Researcher: How does a small helical protein grip a site made of loops, where greasy side chains mix with charges and exposed backbone? The target is a phage ABA sandwich domain-containing protein.

Its sequence: MNDQQLLELAAKAASMDPPFDKNGVFSAWVGTVEHGHWWDPLNDDGDALRLAVQLDLLIYSYSAEQKCVAKWFAEGFVVEYWHWNQSQGQGAAMRRAIVRAAAEIGKATP

The starting 76-residue minibinder: MKLSKEEKKKLKKIIKTTALIIASLAVKKNGGEKEFLRLMRQAYKKVKKLGGDDKEIKKYFQKAMIEAYKIVKKAQ

Predicted structure:
Amino acid sequence: MNDQQLLELAAKAASMDPPFDKNGVFSAWVGTVEHGHWWDPLNDDGDALRLAVQLDLLIYSYSAEQKCVAKWFAEGFVVEYWHWNQSQGQGAAMRRAIVRAAAEIGKATP
Amino acid sequence: MKLSKEEKKKLKKIIKTTALIIASLAVKKNGGEKEFLRLMRQAYKKVKKLGGDDKEIKKYFQKAMIEAYKIVKKAQ
């Protein structure tokens, strides 16, 4: 699943503005016209945190194991690993875990 | 899908014109920012179906939206 598909499902889970469907990336503009931005929880900490809060995700950081976990109430969880020598860091792994968990919720959303 | 230089020019003009029309409609309805954003979201969905690179369409649309919104803001 590519990043666009993940974001479409995550946006579905978050009940973002209509017309929302799996093709509706623009419906994910957040904020006002002048102070808003394209929703991007894979690369923006604020967008990721707000997504996790909205969906009541449990997030865990296991630094010794270099992994981040995002879990939702339906007994589901996702794991993202990170490495000290990678350009993307611990934060990127957490954002990706959050987005992947949201995408699983979006798959289950009617 | 890649667009030619000429196709990109036409797409930019279509998006700019659409945003200006939507700004005028939002003003006519006294809808303000909320109505403007609602119409712009619908227009983006239709424009995306015409093809082209998603990142470029987002860029053209954001620029056109911010510029056309000045009309809505002035009328408030």

Modeller: It has to cover nonpolar surface while giving buried polar groups partners. All structures and binding outcomes here are computed, not measured.

Researcher: The first step is R41W, F61L and I66V. On binder helix 2, R41 salt-bridges target D17; on helix 3, F61 has no stable contact and I66 grazes target V33. Would you expect a destabilised complex?

Modeller: Yes, it is likely destabilised, with no reliable placement for the binder. Losing the salt bridge may contribute. The start remains our working design, which only an improvement replaces.

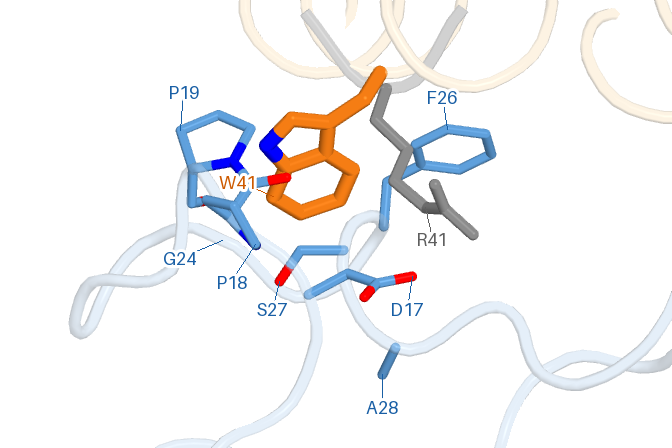
R41W overlaid on the earlier pose near target D17, F26 and S27, with the old side chain gray, the new orange and target residues blue. The close-ups each come from a single predicted structure, whose polar contacts are dashed; the discussion ignores those that don't recur across predictions.

Researcher: Next come F61I and M65F; M65, on helix 3, rests against target W29 and V33. How does binding compare?

Modeller: It is predicted to be much weaker, and the pose is uncertain. A rigid ring may fit poorly where flexible methionine sits.

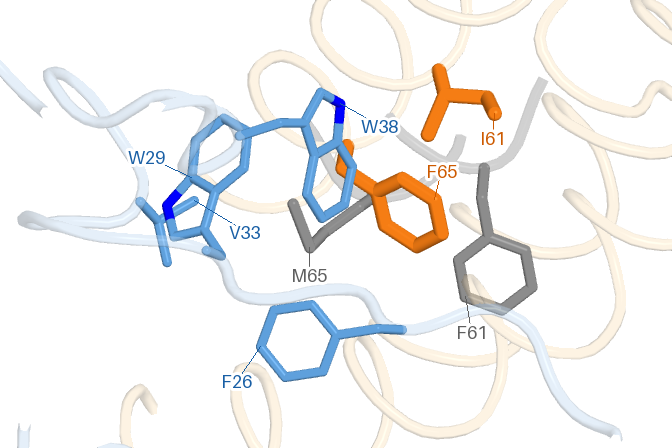
M65F and F61I near target F26, W29, V33 and W38.

Researcher: R41Q removes that salt bridge, and Y69W enlarges a helix 3 ring touching target V33 and E34. Does the binder hold on as well?

Modeller: Even better, in the prediction, so both are kept. Q41 meets target P19 and W38 and hydrogen-bonds to the W29 backbone, while W69 covers target V33. The backbone bond may help offset lost salt bridges, including binder K73's with target E34.

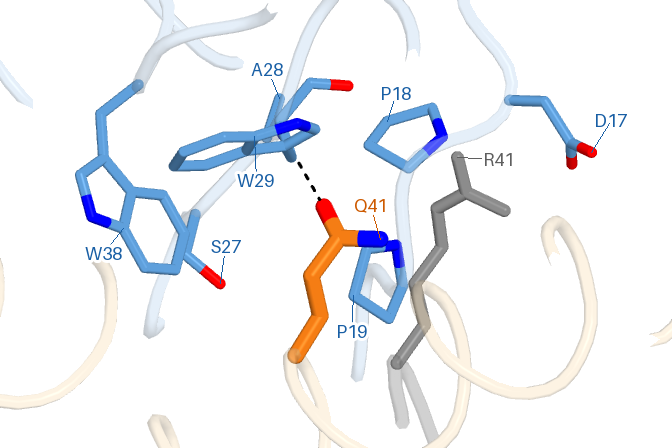
R41Q near target D17, P19, W29 and W38.

Researcher: Do F61I, W69R and K70N make a weaker binder? These helix 3 residues respectively graze target W38, cover V33 and touch E34.

Modeller: Yes, far weaker as modelled, with no dependable pose. Charged arginine is probably a poor cover for valine.

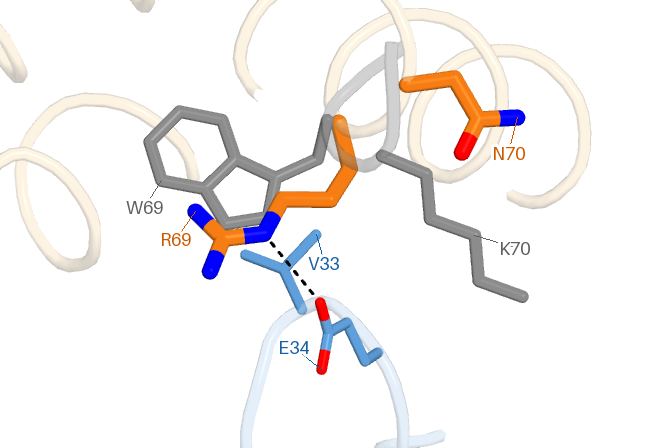
W69R and K70N near target V33 and E34.

Researcher: Do K58E and I66R weaken or strengthen the grip? K58, on helix 3, lies against target W38 with a backbone hydrogen bond; I66 skims target V33.

Modeller: They are predicted to weaken it, leaving placement unclear. Glutamate may be unwelcome at this acidic site.

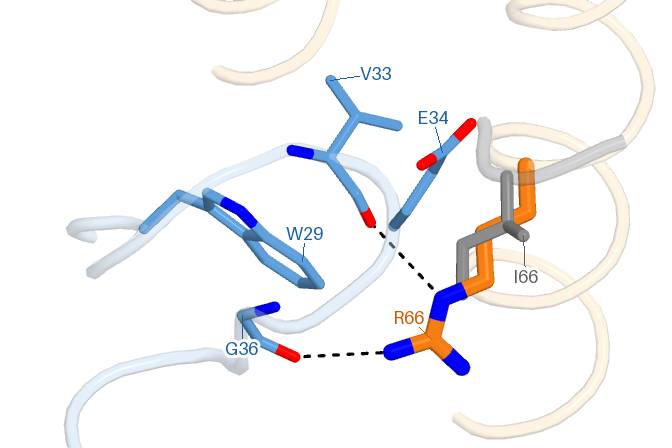
I66R near target W29, V33 and E34.

Researcher: On helix 2, F36 touches target V33, and Q41 bonds to the target backbone. After F36I and Q41Y, how well does it bind?

Modeller: Probably far less well. No clear pose emerges; tyrosine may be too bulky to replace glutamine.

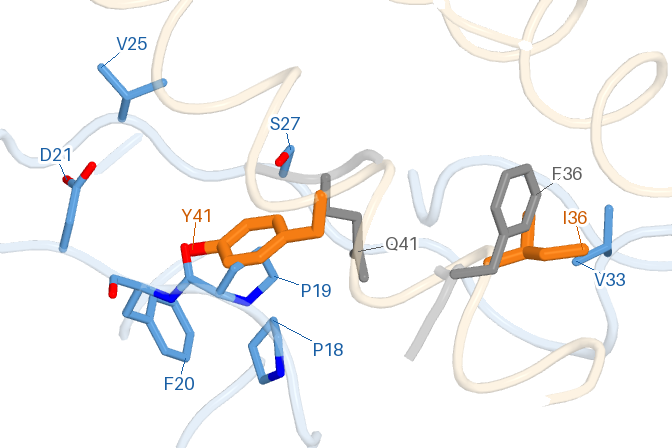
Q41Y and F36I overlaid on the earlier pose near target P19, S27 and V33.

Researcher: On helix 2, E33 hydrogen-bonds to target V33's backbone, K45 to target F20's, and K49 brushes target D21 and N23. Would E33Y, K45Y and K49L destabilise the complex?

Modeller: Likely yes, severely. The arrangement is unresolved, but replacing two backbone-bonding residues is plausibly costly.

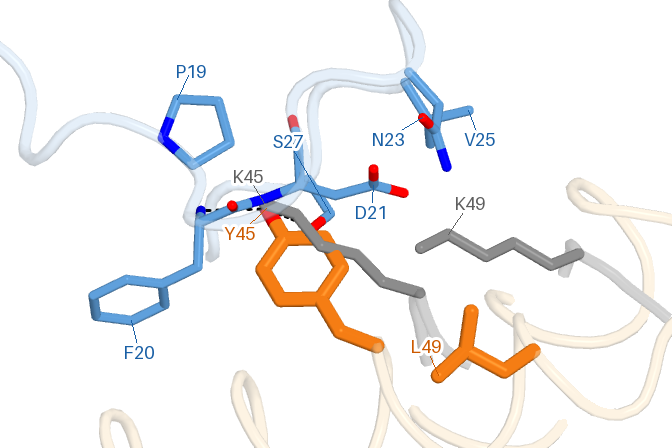
K45Y and K49L near target F20, D21 and N23.

Researcher: Describe binding with Q41R, K59E and Q62K. Q41 contacts target P19, W29 and W38; on helix 3, K59 has no regular partner and Q62 touches target W29.

Modeller: Predicted binding is tighter, and all three are kept. R41 lies against target W38, K62 retains target W29, and E59 stays unengaged. These contacts do not explain the gain.

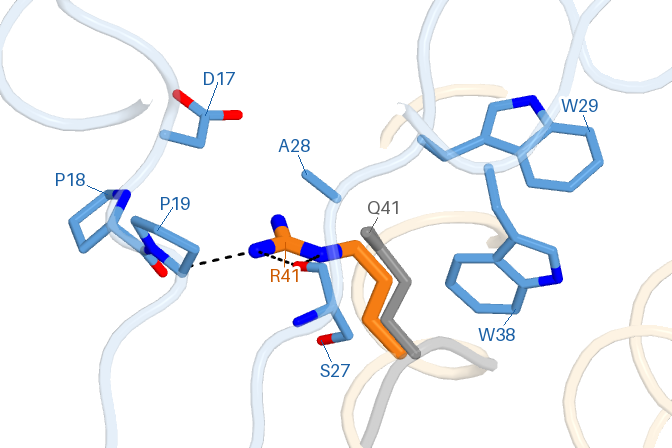
Q41R near target P19, W29 and W38.

Researcher: With R41A, I66M and W69Y, does it hold as well? R41 touches target W38, I66 skims target V33 and E34, and W69 covers that valine.

Modeller: No, the expected hold is much poorer, with no settled pose. Shrinking residues 41 and 69 may sacrifice packing.

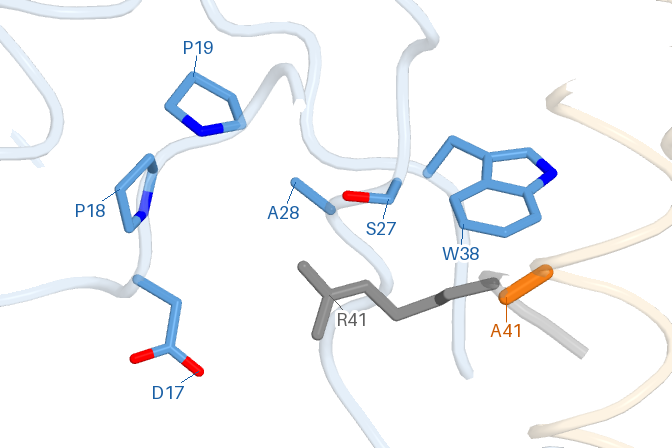
R41A near target P18, S27 and W38.

Researcher: Do A26L and L37I weaken binding? A26, on helix 1, lacks lasting target contact; L37, on helix 2, meets target W29 and V33.

Modeller: Yes, greatly, by prediction. Yet I37 keeps both partners and L26 gains none. Larger leucine might disturb the binder's own packing.

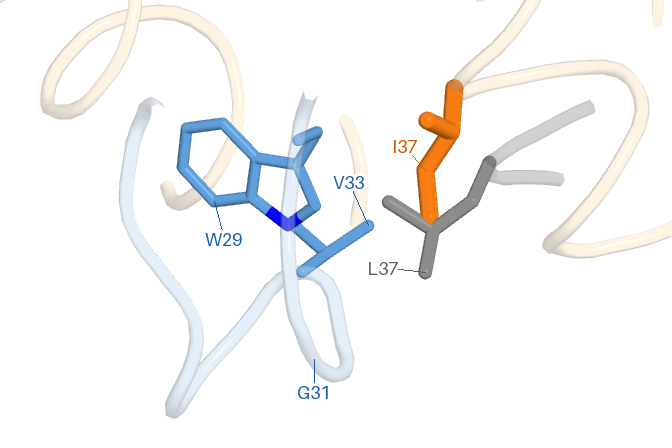
L37I near target W29, G31 and V33.

Researcher: What do L37I, K45Q and I66V do to the grip? L37 and I66 sit as before, and K45 now touches target V25.

Modeller: They strengthen the modelled grip and join the working design. I37 keeps its partners, Q45 hydrogen-bonds to target V25's backbone, V66 nestles against target V33, and binder K49 salt-bridges target D21. The new contacts may all help, and A26L now looks the likelier culprit in the previous step.

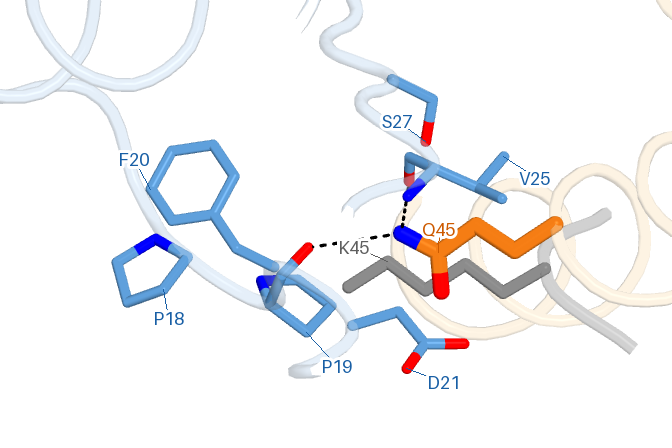
K45Q near target D21, V25 and S27.

Researcher: Y44, on helix 2, lies against target S27 and W38. After Y44R, with A26L off the interface, how well does it bind?

Modeller: Probably much less well, and the pose is unreliable. Either the lost ring or crowding at position 26 could be responsible.

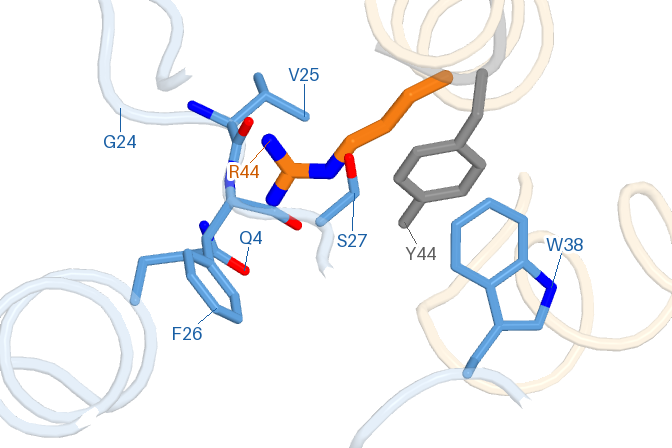
Y44R overlaid on the earlier pose near target F26, S27 and W38.

Researcher: Would Y44R destabilise the complex alongside G52V, in a binder loop without stable target contact?

Modeller: Yes, likely so. R44 keeps tyrosine's partners, but binder R41 and Q45 lose hydrogen bonds to the backbone of target S27 and V25, which may explain the decline.

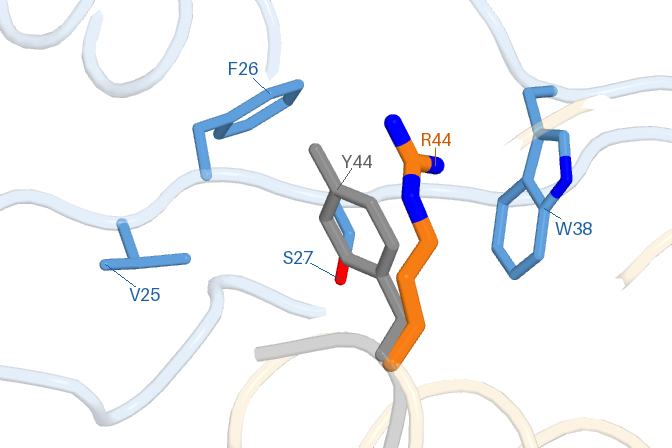
Y44R near target V25, F26, S27 and W38.

Researcher: How does binding compare with Y44F, K58W and K70Y? Y44 and K58 both touch target W38, and K70 meets target E34.

Modeller: It is computed to be much weaker. F44 keeps its neighbours, but W58 lacks the backbone bond with target W38, and Y70 disengages. Extra rings apparently cannot replace those lysine contacts.

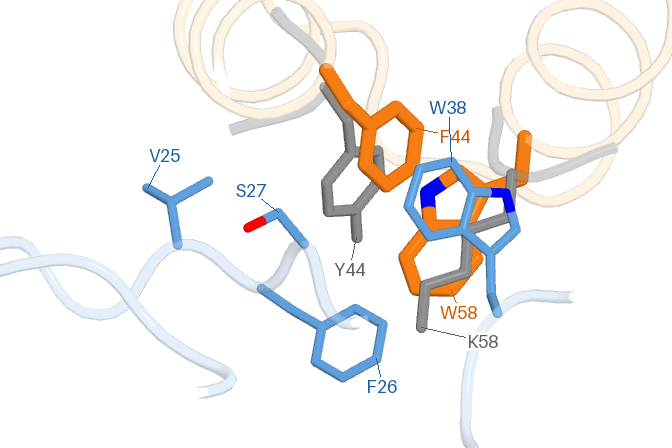
Y44F and K58W near target F26, S27 and W38.

Researcher: Does it hold as well with I37L, Y44R and M65F? I37 and M65 share target W29, while Y44 meets target S27 and W38.

Modeller: No, far less well in the prediction. L37 and R44 retain their partners, but F65 loses contact and binder R41 and K58 lose backbone bonds, suggesting a poorer overall fit.

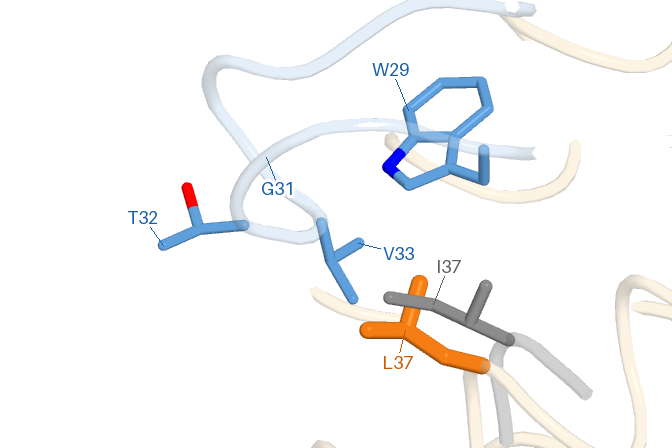
I37L near target W29, T32 and V33.

Researcher: Do Y44R, F61I and V66T make a weaker binder? Y44 and now F61 touch target W38; V66 touches target V33.

Modeller: Yes, predicted binding is far weaker, with no trustworthy placement. Removing two rings beside that tryptophan may leave it poorly covered.

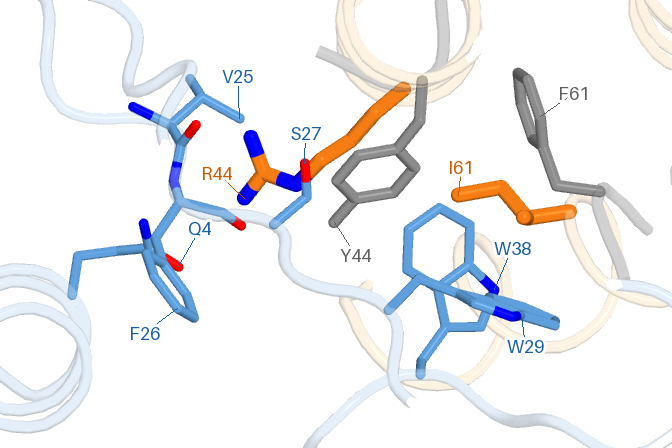
Y44R and F61I overlaid on the earlier pose near target F26, W29 and W38.

Researcher: Do L25E and K48A weaken or strengthen the grip? L25, on helix 1, has no consistent target partner; K48, on helix 2, meets target V25.

Modeller: They strengthen it, as modelled, and both are kept. Binder E25 stays unengaged and A48 still touches target V25. Binder Q45 trades that valine for target D21, and K58 gains a bond to target F26's backbone. Smaller alanine may let the loop settle differently.

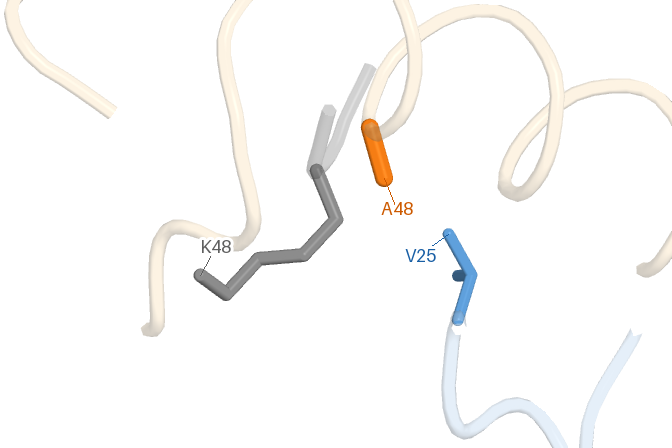
K48A beside target V25.

Researcher: E33 bonds to target V33's backbone, R41 to that of target P18 and S27, and M65 touches target W29. After E33V, R41Q and M65I, how well does it bind?

Modeller: Probably far less well, with no convincing pose. Lost backbone bonds may matter, although R41Q features in an earlier improvement.

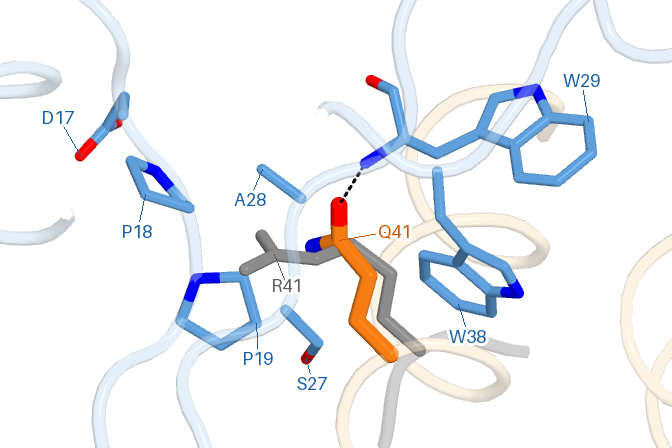
R41Q near target P18, S27 and W29.

Researcher: Would E33S and A48Y destabilise the complex? E33 lies against target T32 and V33, and A48 against target V25.

Modeller: Yes, likely by a lot. Y48 keeps its partner, but S33 only brushes target V33, without the hydrogen bond. Binder K58 loses its backbone bonds and M65 leaves target W29. Serine may be too short, or tyrosine too large.

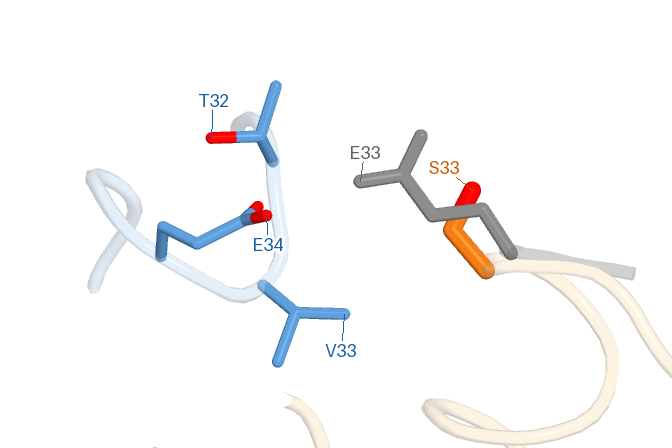
E33S near target T32, V33 and E34.

Researcher: Which design is best overall?

Modeller: The one carrying L25E, L37I, K45Q, K48A, K59E, Q62K, I66V and Y69W. It is predicted to bind far better than the start, with a confidently modelled interface.

Its sequence: MKLSKEEKKKLKKIIKTTALIIASEAVKKNGGEKEFIRLMRQAYQKVAKLGGDDKEIKEYFKKAMVEAWKIVKKAQ

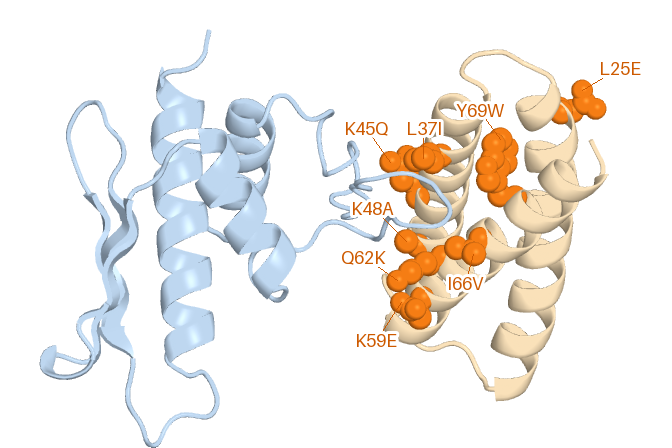
The final complex, with the target pale blue, the binder pale orange and side chains differing from the start as orange spheres.

Researcher: What does this target want from a binder?

Modeller: Every step combines changes, so individual preferences are inferences. The predictions favor nonpolar cover from helices 2 and 3: binder F36, I37 and W69 around target V33; I37, flexible M65 and the long K62 chain against target W29; and aromatic Y44 beside target W38.

They also favor long polar residues making backbone hydrogen bonds: binder E33 with target V33, R41 with target P18 and S27, and K58 with target F26 and W38. Binder Q45 adds a bond to target S27, and alanine suffices at 48.

They disfavor combinations that replace binder E33, Y44, K58, F61 or M65, enlarge A26, or put a ring or alanine at 41.